The binder covers a mostly helical surface of an RNA polymerase sigma-70 region 4 domain-containing protein from Acetobacterium. One helical stretch presents acidic side chains around an isoleucine, and the next mixes charged and polar residues with a valine and a glycine.

Target sequence: MKTLKHQITQLDGQIFRNTQYRRHYQNRLAQIDGDTEATARRCQNRIDRLTDQIEADQHQVERLQARMIDLIEGLGDRRIQEILTRRYVGNESFETIAAAMHYDLRWVYRLHQQGLRLINPLEAA

Starting binder, a 119-residue nanobody: QVQLQESGGGLVQAGGSLRLSCAASGFTDSSSFMGWYRQAPGKEREFVAWISSIGITLYADSVKGRFTISRDNAKNTVYLQMNSLKPEDTAVYYCARTSRFGPNSIAYWGQGTQVTVSS

Backbone model:
């Protein structure tokens, strides 16, 4: 579970940076004079490559999120399923989860750890 | 072919309530992940609420405690109960079927229904 979340976080950072790089080249393309077609084409090629990479990274995030959801929904304990969904799909704090479920915070921590012990061996598969 | 049709939007006074419906048709699997999203004029579409195939719900912070997503599998319908409405909730509301990948992966969009909250 934590490994999948870490991979998603790394990909989100990559997407953010490449989106900023693409915006830079889009701004440059808007400023190029019409008699510099070769320069404009090189700039557009950069934009296209960044677009392809952003889309590939977004699809990988989608696959990793699907893996997380499949692992959670394969568990047999509804309390653990809800805690893991709120934590790793919804990005809620443990305090928010405890309040929402009307659980003591220590109980949320215990159920969360039980969930990780069930999922972590499956994640490598 | 999958079709999603929202209904139940309209004009309501601040502090009031509305219930949105999303009728789904044309899908062949029994498992579905559904969500509600909204777009105010001049803003990007934002997440509102999501329900997993096993009924676990997620909400945007701005609507927690006021909005409730639910589903009726016999009618292939997803609902959004909106209570304590504020002028900030004014937007076009979209139903969406998400892929099994979660609330950020939209497979199909509805056409939208307008919600207007007056002061």

Numbering is sequential along each chain and follows no antibody scheme. All structures and binding effects here come from computation, not measurement.

## Trial 1: F33R

With F33R, the predicted hold on the target is neither tighter nor looser. In CDR1, Phe33 rests against target Ile69 and Glu73, whereas Arg33 forms salt bridges with Asp70 and Glu73. Charge pairing may roughly repay the lost packing. The starting design remains the current lead.

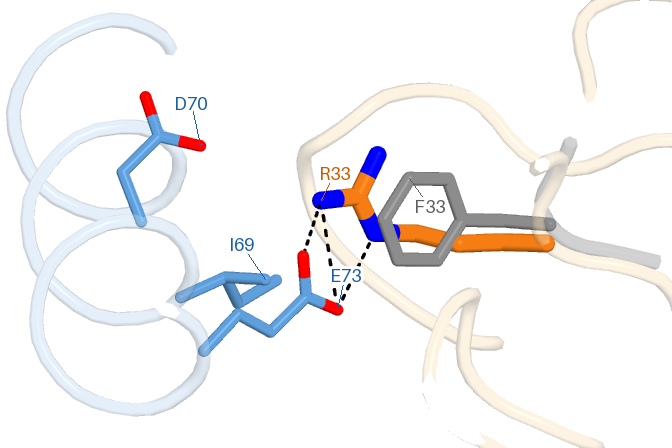
F33R beside target Ile69, Asp70 and Glu73, with the old side chain gray, the new one orange and target residues blue. Only one of the repeated predictions is pictured each time, with dashes for its possible hydrogen bonds; the discussion ignores those that don't recur across predictions.

## Trial 2: L58H

Introducing L58H is predicted to lower binding. Leu58 in CDR2 lies across target Thr85, Arg86, Val89 and Gly90, and the histidine variant cannot be placed reliably. A polar ring probably suits this patch less well than leucine.

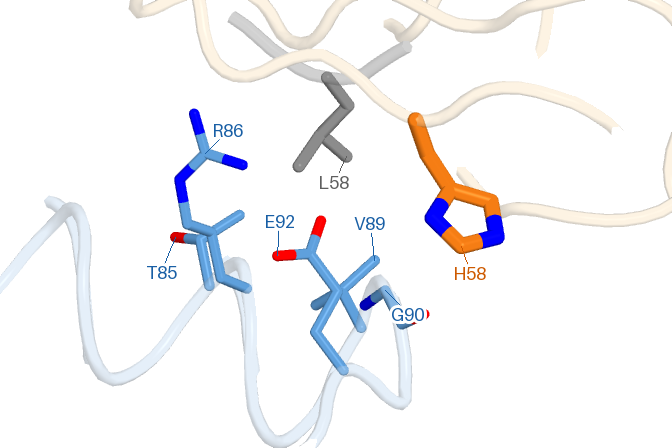
L58H with target Thr85, Arg86, Val89, Gly90 and Glu92.

## Trial 3: I54F

Once I54F is made, the modelled interaction is undermined. Ile54 in CDR2 sits against target Glu73 and Gln81, and its backbone hydrogen-bonds to Arg78. The variant has no dependable pose. Since phenylalanine is also nonpolar, size or shape may be the difficulty.

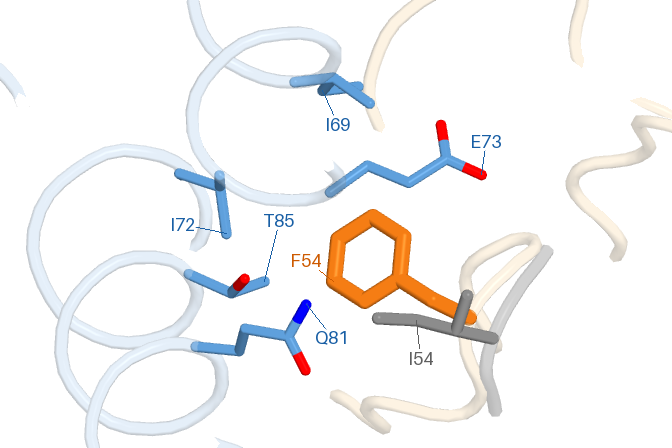
I54F with target Ile69, Ile72, Glu73, Gln81 and Thr85.

## Trial 4: I54R

The I54R change decreases the binder's predicted affinity. Arginine could in principle pair with target Glu73, which Ile54 touches, but no convincing complex emerges. A nearby opposite charge appears insufficient to replace the isoleucine's fit.

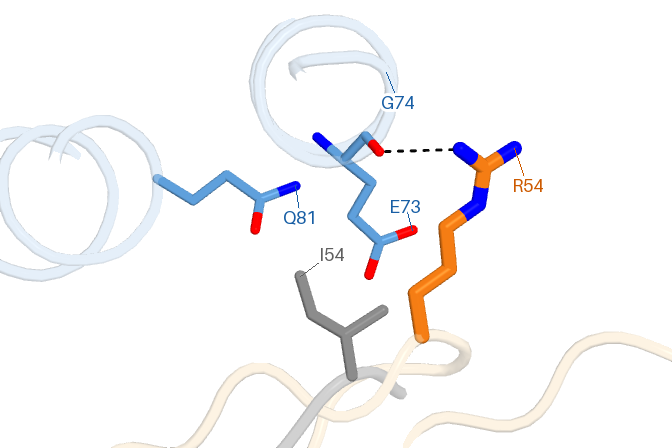
I54R with target Glu73, Gly74 and Gln81.

## Trial 5: L58E/S105R

Under L58E/S105R, computed binding is worse. In the current lead, Leu58 covers the patch around target Val89, and Ser105 in CDR3 touches target Glu62. Neither replacement can be located with confidence. A charge on the leucine's patch is plausibly costly, but the two effects cannot be separated.

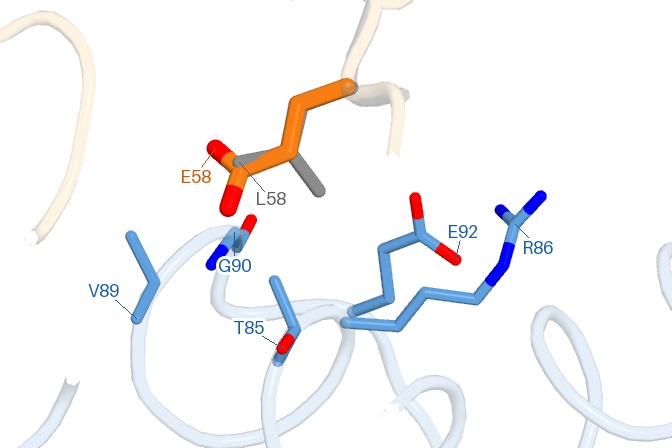
L58E, laid onto the earlier design's pose, with target Thr85, Arg86, Val89, Gly90 and Glu92.

## Trial 6: I54M

With I54M, the predicted hold is looser. Ile54's contacts with target Glu73, Arg78 and Gln81 give way to an uncertain placement. Methionine is nonpolar but longer and more flexible, which suggests that isoleucine's compact, branched shape matters.

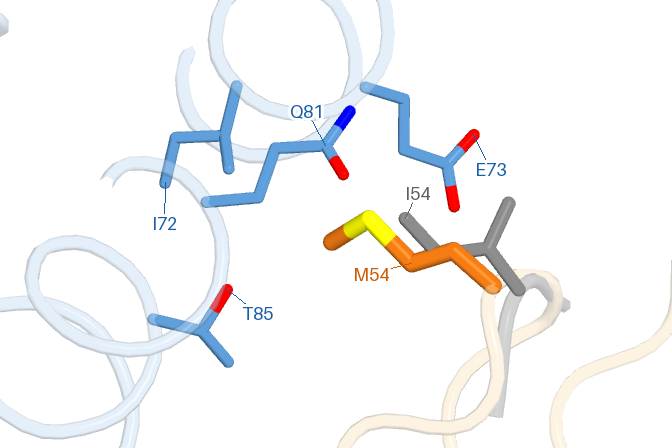
I54M with target Ile72, Glu73, Gln81 and Thr85.

## Trial 7: I54K

Introducing I54K is expected to lower binding. Like arginine, lysine yields no trustworthy pose, and its long, charged side chain seems a poor substitute for isoleucine against target Glu73 and Gln81.

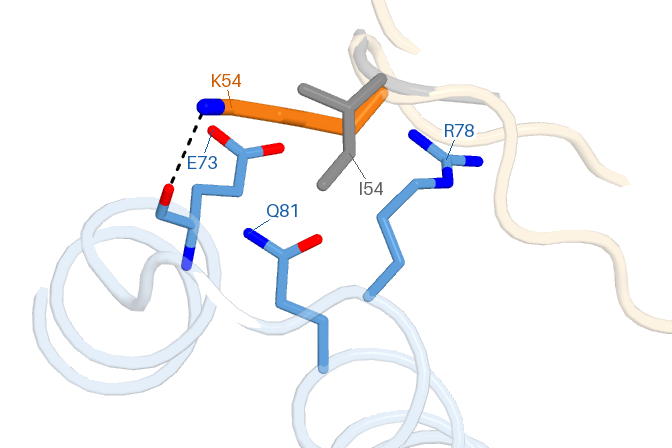
I54K with target Glu73, Arg78 and Gln81.

## Trial 8: S53R

Once S53R is made, the modelled interaction is greatly strengthened. Ser53 in CDR2 hydrogen-bonds to target Glu73. Arg53 lies against that residue and forms salt bridges with both it and Asp70, so reach and positive charge probably explain the gain. This variant becomes the current lead.

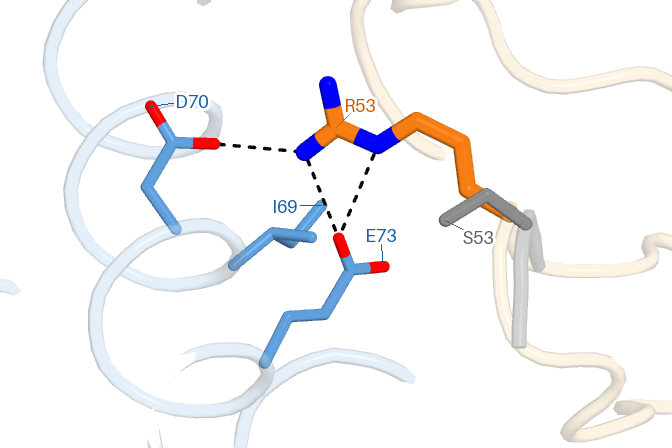
S53R with target Ile69, Asp70 and Glu73.

## Trial 9: W50V/F101R

Together, the W50V/F101R changes decrease predicted affinity. In the current lead, Trp50 in CDR2 meets target Ile69 and Val89, while Phe101 in CDR3 touches Val89 and makes a backbone hydrogen bond to Gln65. Neither replacement keeps a consistent contact, and binder Arg53 loses its bridge to Asp70 and its packing against Glu73. One or both aromatic residues may help seat the binder.

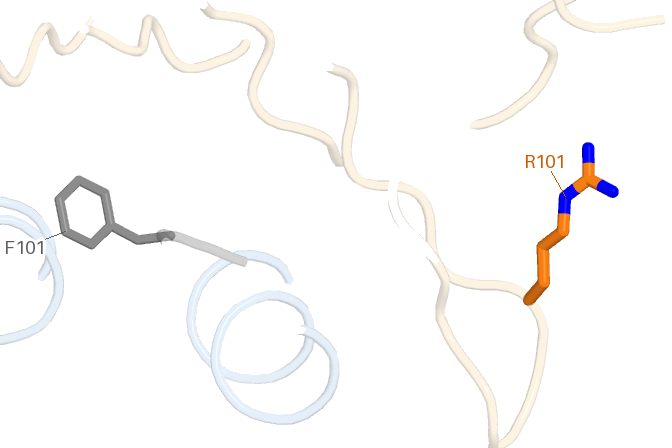
F101R, with the old binder laid onto the new pose and no target residue close enough to draw.

## Trial 10: R100G

Under R100G, computed binding is better. In the current lead, Arg100 in CDR3 lies along target Val61, Glu62 and Gln65, without the salt bridge to Asp70 it has in the starting design. Gly100 only grazes Ile69. The contacts do not explain the gain, though glycine may let the loop settle more easily. R100G joins S53R in the current lead.

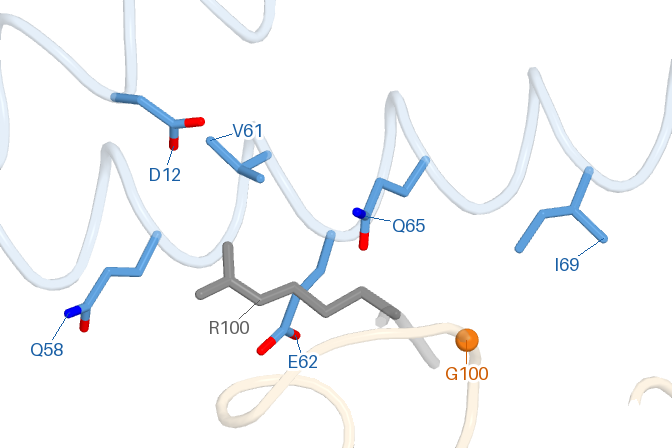
R100G with target Val61, Glu62, Gln65 and Ile69 among the residues drawn.

## Trial 11: I54Q

With I54Q, the predicted hold is looser. Gln54 keeps isoleucine's contacts with target Glu73 and Arg78, and hydrogen-bonds to Gln81 and the Glu73 backbone. Binder Trp50 also gains contact with Thr85. However, binder Arg53 loses its Asp70 bridge and Glu73 packing, and framework Lys64 loses its bridge to target Glu92. These losses may outweigh the new hydrogen bonds.

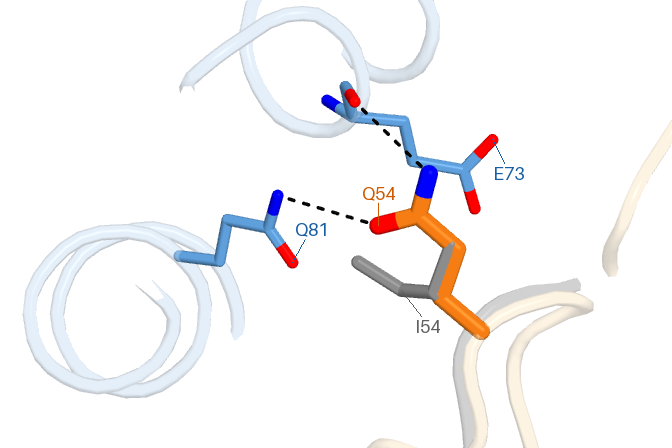
I54Q with target Glu73 and Gln81.

## Trial 12: I106T

Introducing I106T is predicted to leave binding about the same. Ile106 in CDR3 has no lasting target contact, and Thr106 just brushes Gln58. The binder shifts, bringing its Phe33 against target Ala66 and its Trp50 against Thr85 and Val89, while its Lys64 parts from Glu92. Gains and losses may cancel, and the change is not kept.

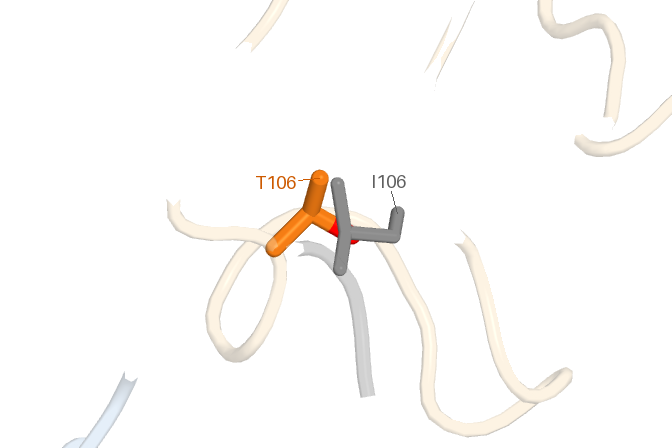
I106T, with the old binder laid onto the new pose and no target residue near enough to show.

## Trial 13: G100L

Once G100L is made, the modelled interaction stays about as strong as in the current lead. Gly100 skims target Ile69, whereas Leu100 meets Val89 in a shifted pose. Binder Trp50 gains contact with Thr85 and Val89, and binder Arg97 with Glu62, but the Lys64 bridge to target Glu92 breaks. The added packing brings no clear benefit, so glycine stays.

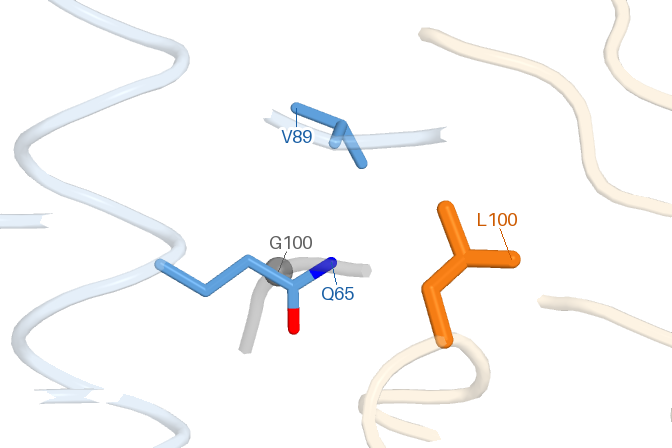
G100L, with the old binder laid onto the new pose, beside target Gln65 and Val89.

## Trial 14: I54H

The I54H change sharply decreases predicted affinity. His54 still touches target Glu73 but lacks isoleucine's packing against Gln81 and backbone hydrogen bond to Arg78. The ring may keep this part of CDR2 from seating closely.

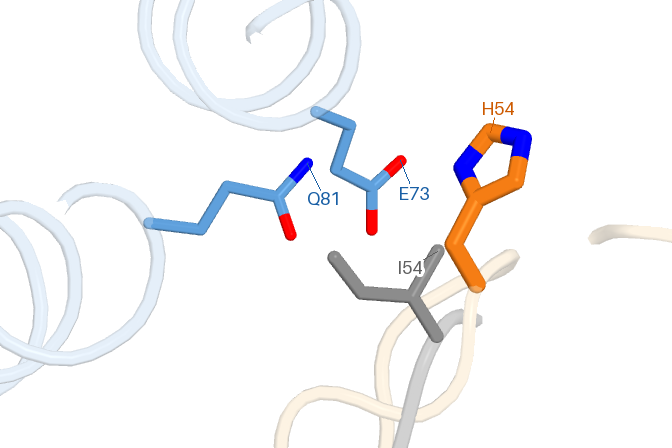
I54H with target Glu73 and Gln81.

## Trial 15: I54E

Under I54E, computed binding is far worse. No reliable arrangement replaces the one in which Ile54 meets target Glu73, Arg78 and Gln81. Repulsion from Glu73 may compound the loss of a close nonpolar fit.

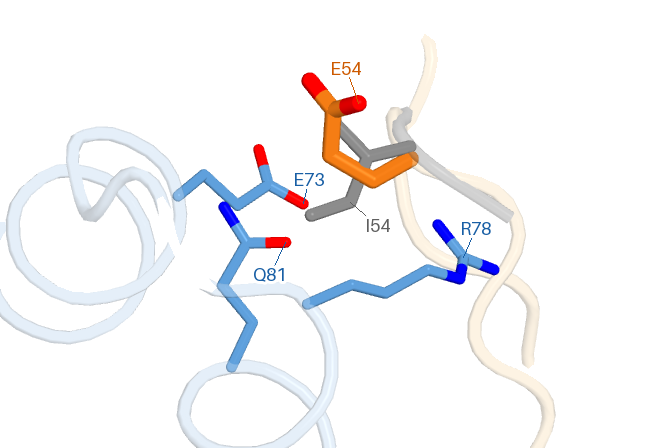
I54E with target Glu73, Arg78 and Gln81.

## Trial 16: F33R/I106T

With F33R/I106T, the predicted hold is tighter. Arg33 retains phenylalanine's contact with target Ile69 and adds salt bridges to Asp70 and Glu73, while binder Arg53 gives up its Asp70 bridge. Position 106 has no stable target contact before or after, but nearby Asn104 and Ser105 gain hydrogen bonds to target Glu62.

Each change alone is about neutral, although F33R is tried alone only in the starting design. The benefit may therefore depend on the pairing or on the changes already kept. Both enter the current lead.

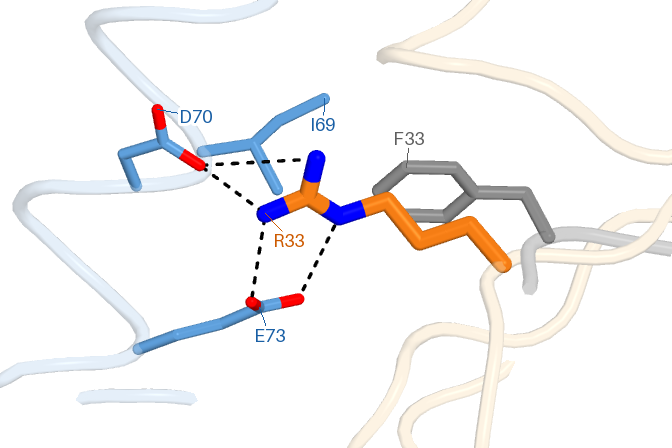
F33R with target Ile69, Asp70 and Glu73.

## Trial 17: I56D

Introducing I56D is predicted to lower binding severely. Ile56 in CDR2 nestles against target Arg78, Gln81, Glu82 and Thr85, and the variant's placement is unresolved. Aspartate probably sacrifices that packing while bringing a like charge near Glu82. The current lead stands.

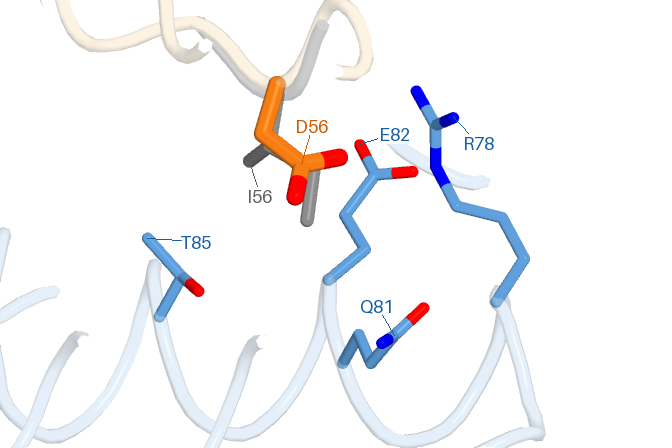
I56D, laid onto the earlier design's pose, with target Arg78, Gln81, Glu82 and Thr85.

## Final design and target preferences

The best design overall, from trial 16, carries F33R/S53R/R100G/I106T. It is predicted to bind far better than the starting design, with moderate confidence in its modelled interface.

Final sequence: QVQLQESGGGLVQAGGSLRLSCAASGFTDSSSRMGWYRQAPGKEREFVAWISRIGITLYADSVKGRFTISRDNAKNTVYLQMNSLKPEDTAVYYCARTSGFGPNSTAYWGQGTQVTVSS

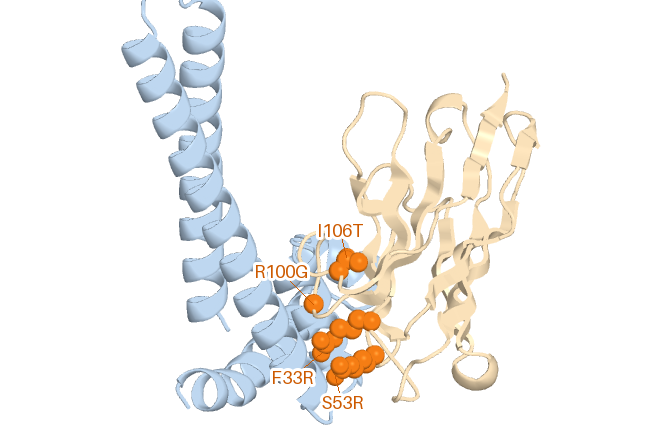
The final complex, with the target pale blue, the binder pale orange and side chains that differ from the start as orange spheres.

The predictions favor arginine at binder positions 33 and 53, facing target Asp70 and Glu73. In the final model, Arg33 supplies the salt bridges, while Arg53 holds Glu73 through packing and a backbone hydrogen bond.

They also favor branched, nonpolar side chains at binder Ile54, Ile56 and Leu58, which span the target from Glu73 to Gly90. Aromatic Trp50 and Phe101, against target Ile69 and Val89, appear worth keeping, though they are tested only together. At the edges, binder Asn104 and Ser105 hydrogen-bond to Glu62, and Lys64 pairs with target Glu92. In designs carrying Arg53, position 100 fares better with glycine than arginine, and about equally with leucine.

The predictions disfavor aspartate at 56, histidine at 58 and every replacement tried at 54, whether aromatic, flexible, polar or charged. Although many target residues beside these positions are polar or charged, their carbon segments appear to provide a surface best met by compact aliphatic side chains.